The starting design is an antibody Fv modelled against a bacterial HTH arsR-type domain-containing protein. Its heavy chain sits over a target loop and the neighbouring helices, while its light chain meets the far end of that loop and the surface beyond.

Target sequence: MSTPQPEEIQQVTQMFKMLSDPTRLKILLSLQEGERNVTSIAGEVHMEQSAVSHQLKLLKDNRIIKSERQGKTILYSLDDKHVVDILQKTFEHIHHR

Starting design: VH: EVKLLESGPGLVQPSQTLSLTCTVSGFPPFGLSASWVRQPPGKGLEWIAAIGVMGDKYYNSALKSRLSINRDTSKSQVFLKMNSLQTEDTAIYFCTKYGRETPAYYWGPGTMVTVSS VL: DIQMTQSPPSLSASLGDKVTITCQASQDVLDQLAWYQQKPGKAPRQLIRYASILVLGTPSRFSGSGSGRDFSFSISNVASEDIASYYCLQDLSGWTFGAGTKLEIK

In silico complex, binder last:
Amino acid sequence: MSTPQPEEIQQVTQMFKMLSDPTRLKILLSLQEGERNVTSIAGEVHMEQSAVSHQLKLLKDNRIIKSERQGKTILYSLDDKHVVDILQKTFEHIHHR
Amino acid sequence: EVKLLESGPGLVQPSQTLSLTCTVSGFPPFGLSASWVRQPPGKGLEWIAAIGVMGDKYYNSALKSRLSINRDTSKSQVFLKMNSLQTEDTAIYFCTKYGRETPAYYWGPGTMVTVSS
Amino acid sequence: DIQMTQSPPSLSASLGDKVTITCQASQDVLDQLAWYQQKPGKAPRQLIRYASILVLGTPSRFSGSGSGRDFSFSISNVASEDIASYYCLQDLSGWTFGAGTKLEIK
């Protein structure tokens, strides 16, 4: 692995900043089970839909999650396998102590 | 690909406690959510209980006083206990879980529980 | 608790027919409504989520519509493999299944 560029360091830092918030982490745990709309997320994390929408915009703007319109709703999901793997490995680490 | 398998005692007597296990494979062992649904022979589907990804627990209000749902995330298992069994509790018991690879709810094959003296 | 009233309890159809099943919720469930198919002796299979979105692998002759309290499920061009019981499910607050609709082919 070559030396990371300064802009890559900044991008990685911003990604971890997005993951360090308990509210956003709960949303990501909901999405780890699979794609769902804002109503489903709000119910699972016990938040108002408007508050969840705000957090989803932050996560999407930082490429942690993605969205796709299907019919009358928008479905959110983790952006790619790497995001899924990071979350999975982090929780595996905690369970190992 | 998520797979689910229910296990239970088969035959139990009235007034005993039912203990069911749902073993989940093909899914990460953290934040394990699942739901239990039963179906009496020849009848419709009845939701029993669920455990959410955050560990919050939900029960069918008509059955709540007899129910307990728990999980062991490290073993990818979800447990259901139902106290004070009666013959009306005879049913196939299913567990079901949302899976992300092909977004849908996946179901186990179910386990038959017969409550009879 | 949310009650789900599903109609009709049974249907008899000819191959190629269009059939429609309805579910009415006792209170607003938004779009948190799914449709399930259960063939005899098998576990239920989810066909539709969020009232109208087909689960991958659901044939396009199946459709769902509605929001709030009133929902419909339709099968166009009914085929013999569609012999099953069908259930709606609300999952906004707990889970409530409709009583089911048994579809038979004449």

Residues are numbered sequentially along each chain, without an antibody numbering scheme. Heavy-chain S33, K97, Y98 and R100 gather around target E33, and light-chain D31, Q32 and Y50 face the patch formed by target N37, T39 and S40. All structures and binding effects here are computed, and none is an experimental finding.

## Trial 1: K97R

What does heavy-chain K97R do in CDR-H3?

Prediction: The variant is less likely to bind than the starting design, by the model. Arginine keeps lysine's salt bridge to target E33 and also packs against it, but heavy-chain F27 loses contact with E33, and heavy-chain R100 with target V84. The bulkier cation may fit this crowded spot less well.

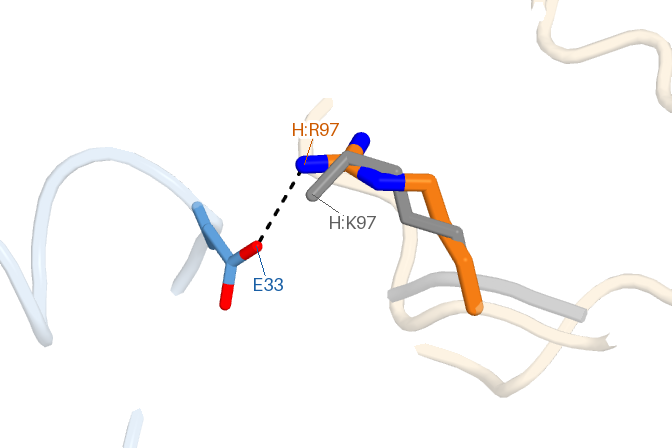
Heavy-chain K97R beside target E33, with the old side chain in gray, the new one in orange and the target in blue. Throughout, dashed lines are the polar contacts of just the one model drawn; the description keeps to bonds found in a majority of the models.

## Trial 2: Y98N

How does heavy-chain Y98N, one position along, fare?

Prediction: It comes out behind. Tyrosine lies along target E33, G34, E35 and R36 and hydrogen-bonds to the E35 backbone, whereas asparagine only grazes the target. Nearby CDR-H3 residues pick up contacts with R36, but apparently cannot replace the ring's broad coverage.

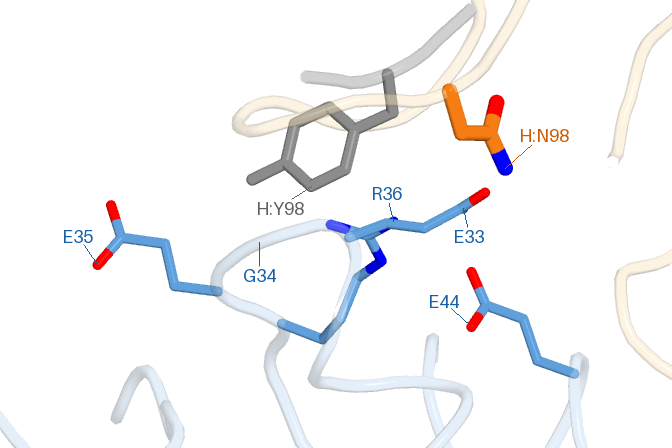
Heavy-chain Y98N with target E33 through R36 and E44.

## Trial 3: F30T/Y50N

What follows from F30T/Y50N, in CDR-H1 and CDR-L2 respectively?

Prediction: The pair is severely damaging. Heavy-chain F30 ordinarily rests against target L29, Q32, Q88 and F91, and light-chain Y50 against target N37, S40 and L75. With both rings replaced by small polar groups, the model cannot place the antibody reliably, and neither substitution can be blamed alone.

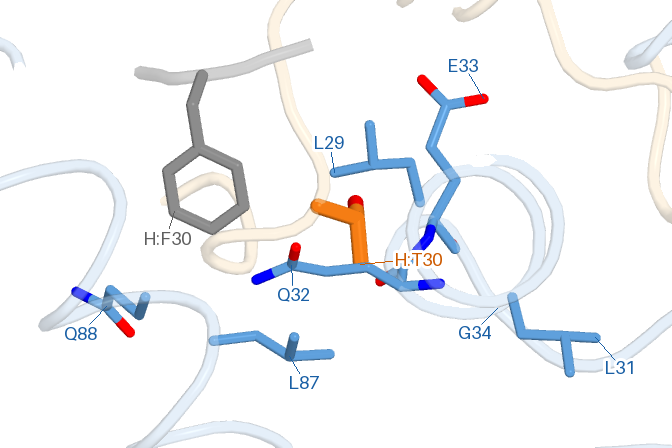
Heavy-chain F30T, overlaid on the earlier design's pose, near target L29, Q32, L87 and Q88.

## Trial 4: Y98D/R49A

How does heavy-chain Y98D behave alongside the light-chain framework substitution R49A?

Prediction: This variant is far inferior by the score. Aspartate forms a salt bridge with target R36 but sits near the like charges of E33 and E44. Alanine gives up arginine's salt bridge to target E35. Both changes make the binder more negative, which probably suits this acidic patch poorly.

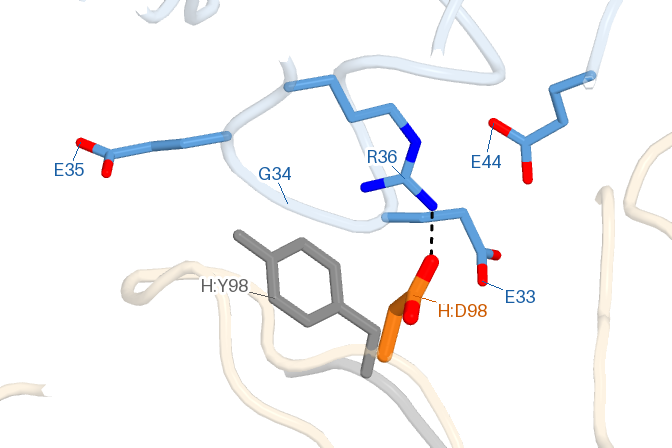
Heavy-chain Y98D among target E33, E35, R36 and E44.

## Trial 5: Y50L

What happens when light-chain Y50L swaps an aromatic side chain for an aliphatic one?

Prediction: Binding becomes much less likely, by the model. Leucine still touches target N37 but loses tyrosine's hydrogen bonds to the N37 backbone and S40, along with its packing against S40 and L75. Heavy-chain Y98 also loses part of its hold on the loop, suggesting that the disturbance spreads.

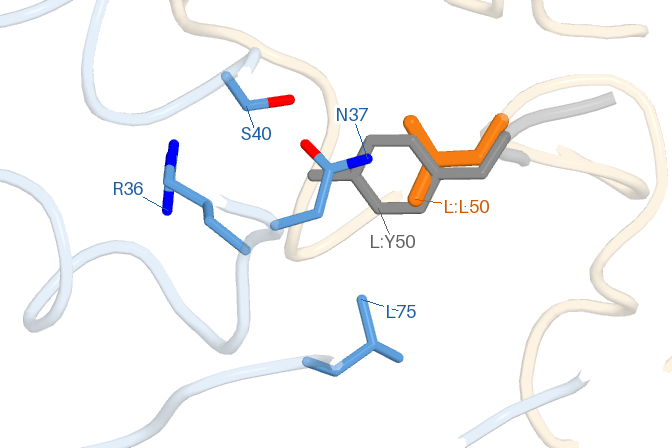
Light-chain Y50L with target R36, N37, S40 and L75.

## Trial 6: Y50R

Where does light-chain Y50R leave the design?

Prediction: It falls far behind the running best. Arginine can donate hydrogen bonds, but its flexible, charged side chain may be a poor substitute for a ring lying against target N37 and L75. No dependable pose emerges to check that explanation.

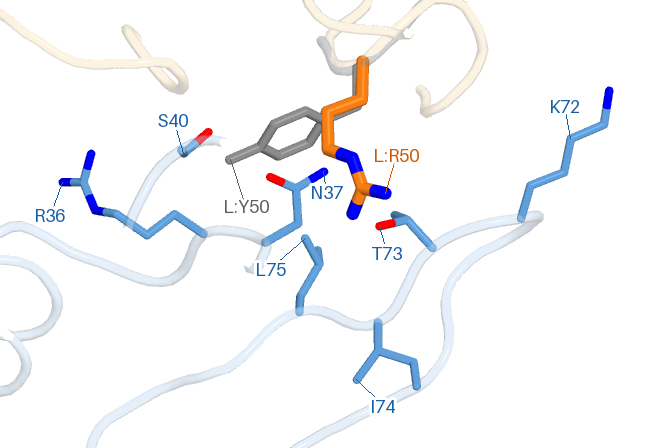
Light-chain Y50R, superimposed on the earlier design's pose, near target R36, N37, S40 and L75.

## Trial 7: G31N

What comes of adding a side chain in CDR-H1 with heavy-chain G31N?

Prediction: The substitution is tolerated, leaving the design about level. Glycine only brushes target E33, while asparagine hydrogen-bonds to target Q32. Heavy-chain R100 meanwhile loses contact with target V84. The new bond brings no clear net gain, and the starting design remains the running best.

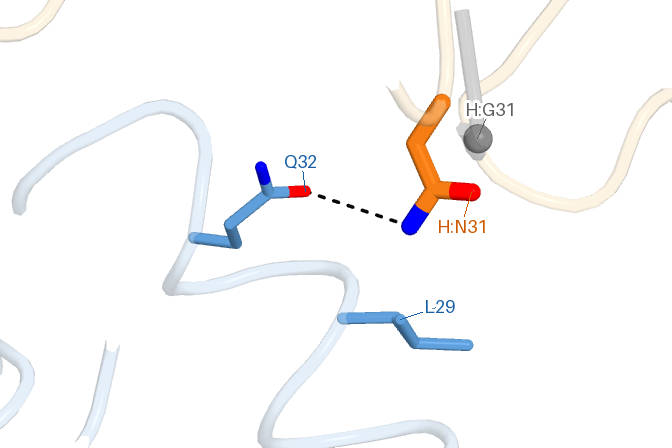
Heavy-chain G31N beside target L29 and Q32.

## Trial 8: M54L

How does heavy-chain M54L in CDR-H2 compare?

Prediction: It is advantageous and becomes the running best. Methionine contacts target K26 and L29 on a helix; leucine keeps only K26, and heavy-chain R100 parts from target V84. These contacts do not explain the gain, though a less flexible hydrophobic side chain may cost less to hold in place.

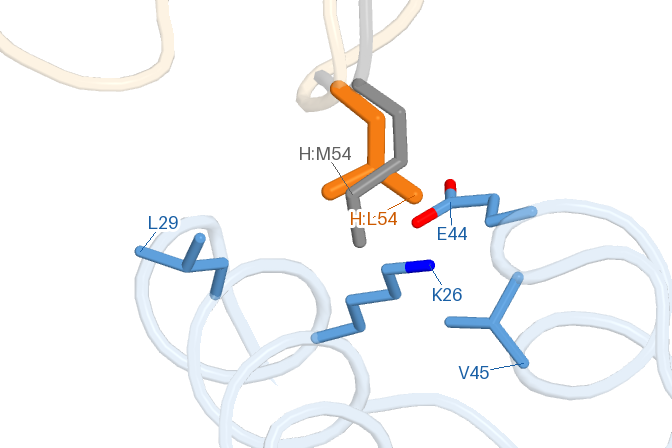
Heavy-chain M54L with target K26, L29, E44 and V45.

## Trial 9: L32F/Q32I

With M54L carried forward, what do heavy-chain L32F and light-chain Q32I do?

Prediction: Together they come out behind. Heavy-chain position 32 hardly reaches target E33 with either side chain. In CDR-L1, isoleucine still rests on target T39 but cannot make glutamine's hydrogen bond to S40. Packing also lapses between heavy-chain Y58 and target H46, and between light-chain Y50 and target S40. Lost polarity may contribute, but the substitutions are not separated.

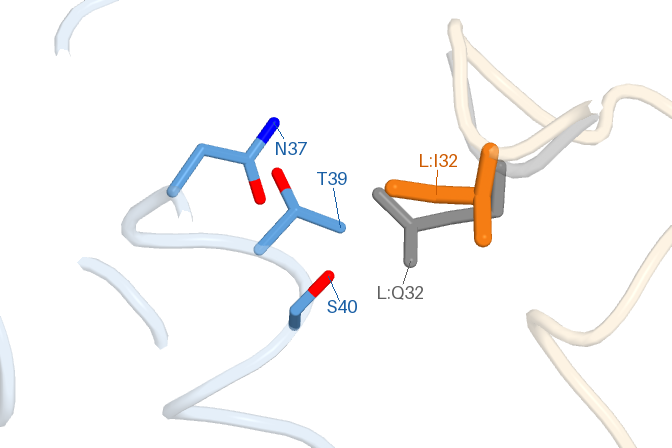
Light-chain Q32I facing target N37, T39 and S40.

## Trial 10: Y50F

What is the effect of removing just a hydroxyl, through light-chain Y50F?

Prediction: The design is far less likely to bind, by the model. Phenylalanine retains packing against target N37 and L75, but the hydrogen bonds to the N37 backbone and S40 disappear. Light-chain R49 also stops packing against target E35. A ring alone appears insufficient here.

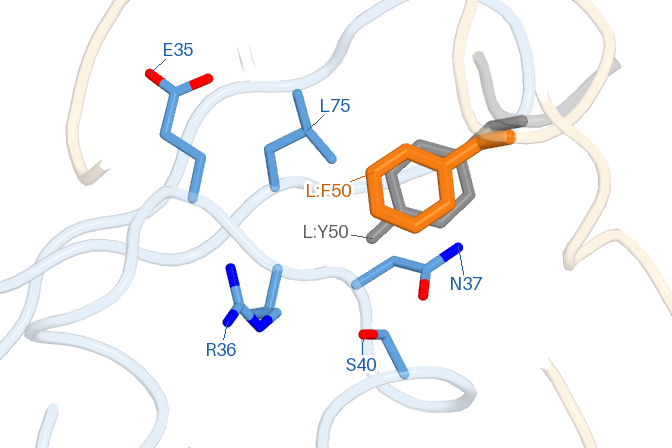
Light-chain Y50F with target E35, N37, S40 and L75.

## Trial 11: Y58S/L30Q

How does heavy-chain Y58S fare together with light-chain L30Q?

Prediction: The pair is superior by the score and joins M54L in the running best. In CDR-H2, serine gives up tyrosine's hydrogen bond and packing with target H46. In CDR-L1, glutamine hydrogen-bonds to target T39 and Q49, which leucine scarcely reaches. Light-chain Q32 moves its hydrogen bond from target S40 to N37, and light-chain Y50 loses its own bond to S40. The new polar contacts plausibly outweigh the losses, although neither substitution is tested alone.

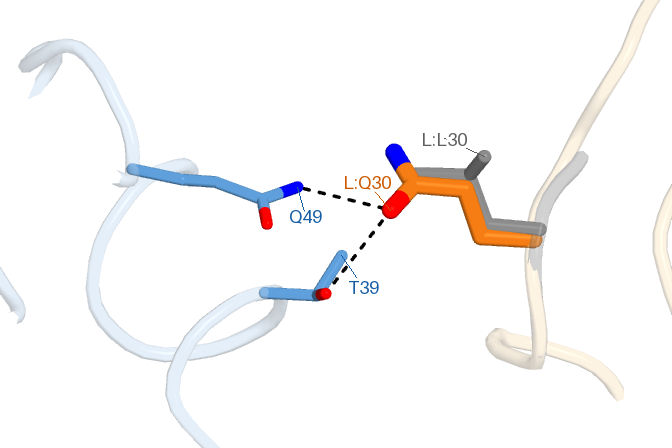
Light-chain L30Q beside target T39 and Q49.

## Trial 12: D56I/I53F

What results from heavy-chain D56I with light-chain I53F?

Prediction: The combination is strongly damaging. Isoleucine in CDR-H2 stays against target H46 but lacks aspartate's hydrogen bond, and heavy-chain S33 loses its backbone hydrogen bond to target E33. In CDR-L2, phenylalanine touches target Q70, as the original isoleucine does. The lost bonds may matter, but so may the larger ring.

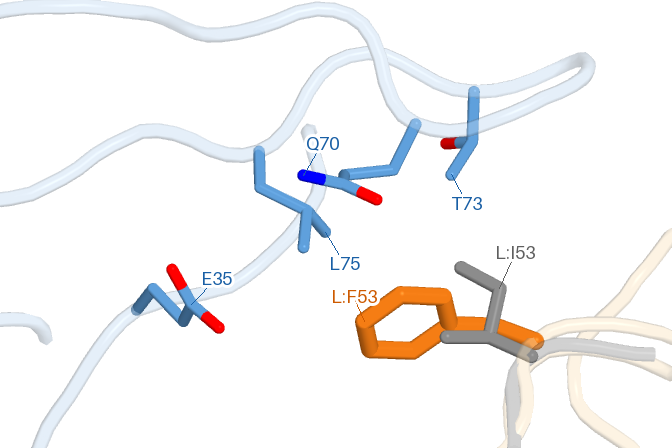
Light-chain I53F near target E35, Q70, T73 and L75.

## Trial 13: G31V/Y98H

How does the design respond to heavy-chain G31V/Y98H?

Prediction: It is inferior to the running best by the score. Valine adds packing against target E33. Histidine covers target E33, G34 and R36 but loses tyrosine's packing and hydrogen bond at E35. Heavy-chain P103 also leaves E35, and light-chain Q30 loses its bond to target T39. Poorer coverage of the loop is one possible cause.

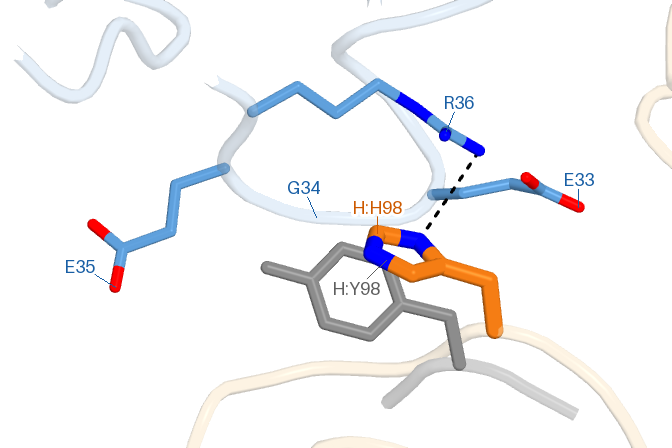
Heavy-chain Y98H along target E33, G34, E35 and R36.

## Trial 14: F27L/L54D

What does heavy-chain F27L/L54D do across CDR-H1 and CDR-H2?

Prediction: Binding is less likely, by the model. Leucine at position 27 loses phenylalanine's contact with target E33. Heavy-chain L54 touches both target K26 and V45 in the running best, while aspartate keeps only K26, with no salt bridge. Reduced nonpolar packing at either site could account for the result.

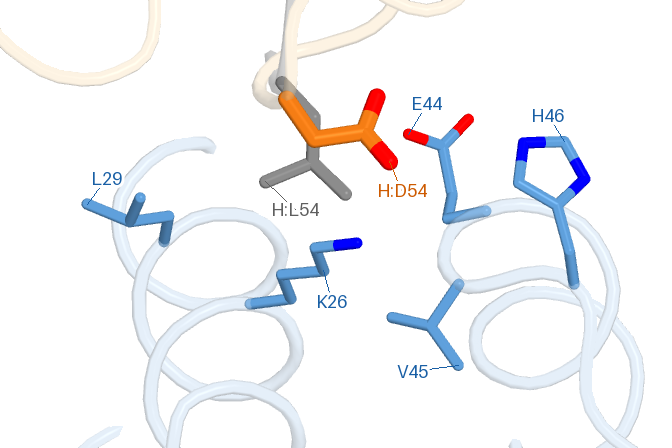
Heavy-chain L54D with target K26, L29, E44, V45 and H46.

## Trial 15: F30Y/I53F

Where does heavy-chain F30Y with light-chain I53F place?

Prediction: It comes out far behind. In the running best, heavy-chain F30 lies against target Q88, F91, E92 and H95. Tyrosine keeps F91 and H95 and adds a backbone hydrogen bond to target Q32. Light-chain F53 reaches target L75 as well as Q70, while light-chain Q30 loses its bond to target T39. I53F is shared with trial 12, which makes it suspect without isolating it.

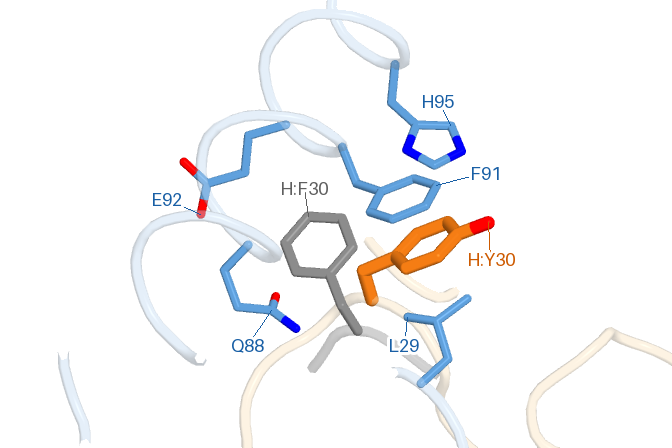
Heavy-chain F30Y among target L29, Q88, F91, E92 and H95.

## Trial 16: Y98N/Y50W

What happens when heavy-chain Y98N accompanies light-chain Y50W?

Prediction: The variant is much inferior by the score. Both tyrosines that hydrogen-bond to the target loop's backbone are replaced, and the pose is too uncertain to read new contacts. Y98N is unfavorable alone in trial 2; tryptophan, larger than tyrosine and lacking its hydroxyl, probably adds to the cost.

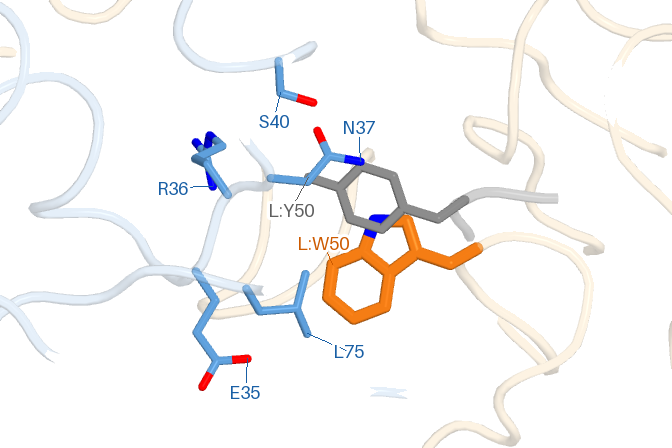
Light-chain Y50W with target E35, R36, N37, S40 and L75.

## Trial 17: F30T/Y50N

How do heavy-chain F30T and light-chain Y50N behave on the current running best?

Prediction: As in trial 3, they are highly damaging. The rings that meet target F91 and N37 are gone, and the model again finds no trustworthy placement. The substitutions carried forward since then do not appear to compensate.

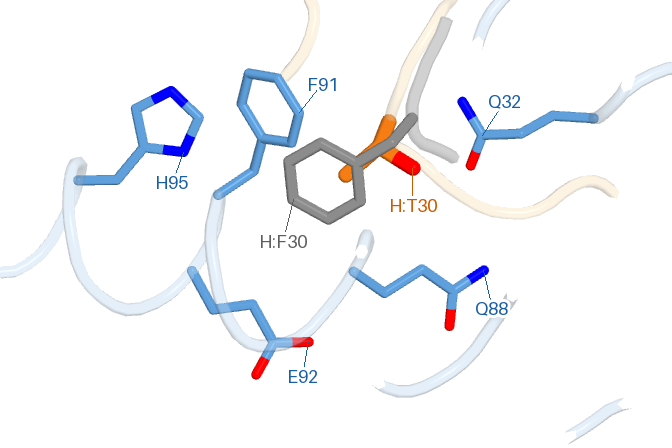
Heavy-chain F30T near target Q32, Q88, F91, E92 and H95.

## Trial 18: Y98R/P103T

What is the effect of heavy-chain Y98R/P103T within CDR-H3?

Prediction: The pair comes out behind. Arginine touches target E33 and R36 but gives up G34 and E35, and brings its positive charge close to that of R36. Threonine loses proline's contact with E35. Adding a cation near an acidic loop seems insufficient when packing is lost and a like charge lies nearby.

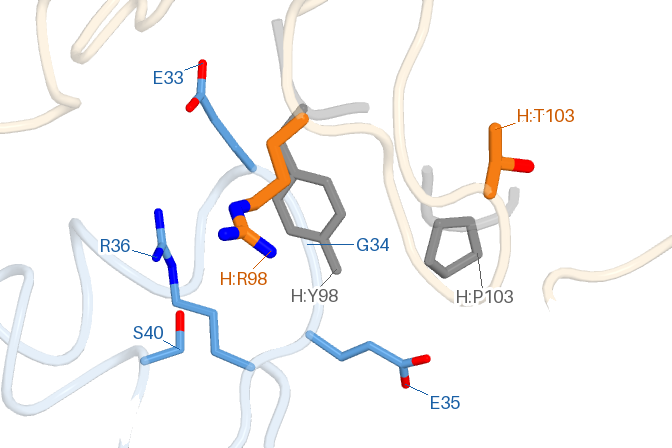
Heavy-chain Y98R/P103T with target E33 through R36 and S40.

## The overall best and what the target favors

The design from trial 11 is the overall best, carrying heavy-chain M54L/Y58S and light-chain L30Q. By the model it is more likely to bind than the starting design, and its interface is predicted with confidence.

Final design: VH: EVKLLESGPGLVQPSQTLSLTCTVSGFPPFGLSASWVRQPPGKGLEWIAAIGVLGDKSYNSALKSRLSINRDTSKSQVFLKMNSLQTEDTAIYFCTKYGRETPAYYWGPGTMVTVSS VL: DIQMTQSPPSLSASLGDKVTITCQASQDVQDQLAWYQQKPGKAPRQLIRYASILVLGTPSRFSGSGSGRDFSFSISNVASEDIASYYCLQDLSGWTFGAGTKLEIK

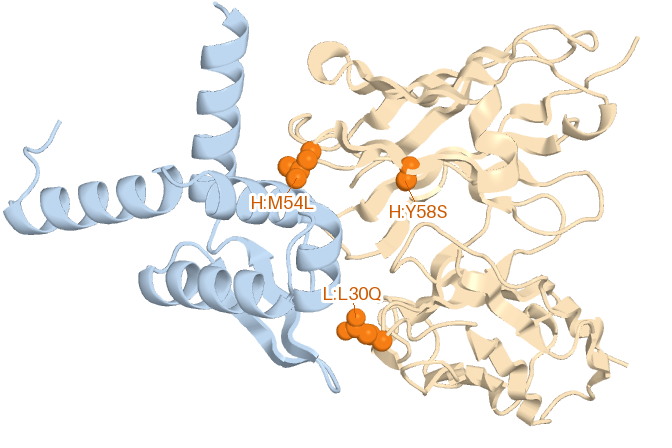
The whole final complex, with the target in pale blue, the binder in pale orange and the side chains changed by heavy-chain M54L/Y58S and light-chain L30Q as orange spheres.

The predictions favor a binder that holds the target loop from E33 to N37 with tyrosines at heavy-chain 98 and light-chain 50, each combining ring packing with a hydrogen bond to the target backbone. Light-chain 50 is especially demanding, as even phenylalanine falls far behind. Its bond to target N37 probably matters more than that to S40, which the best design lacks. Lysine is preferred over arginine at heavy-chain 97, opposite target E33, and light-chain R49 supplies the countercharge for target E35.

Around this core, the predictions favor leucine at heavy-chain 54. Evidence from paired substitutions is less certain, but supports glutamines at light-chain 30 and 32, phenylalanines at heavy-chain 27 and 30, aspartate at heavy-chain 56 and isoleucine at light-chain 53. Heavy-chain 31 tolerates asparagine, and heavy-chain 58 can be serine, at least alongside light-chain Q30. The changes to avoid, by the model, are replacing either central tyrosine, making the binder more negative opposite the acidic loop and, more tentatively, trading the hydrogen bonds at light-chain 32 or heavy-chain 56 for purely hydrophobic contact.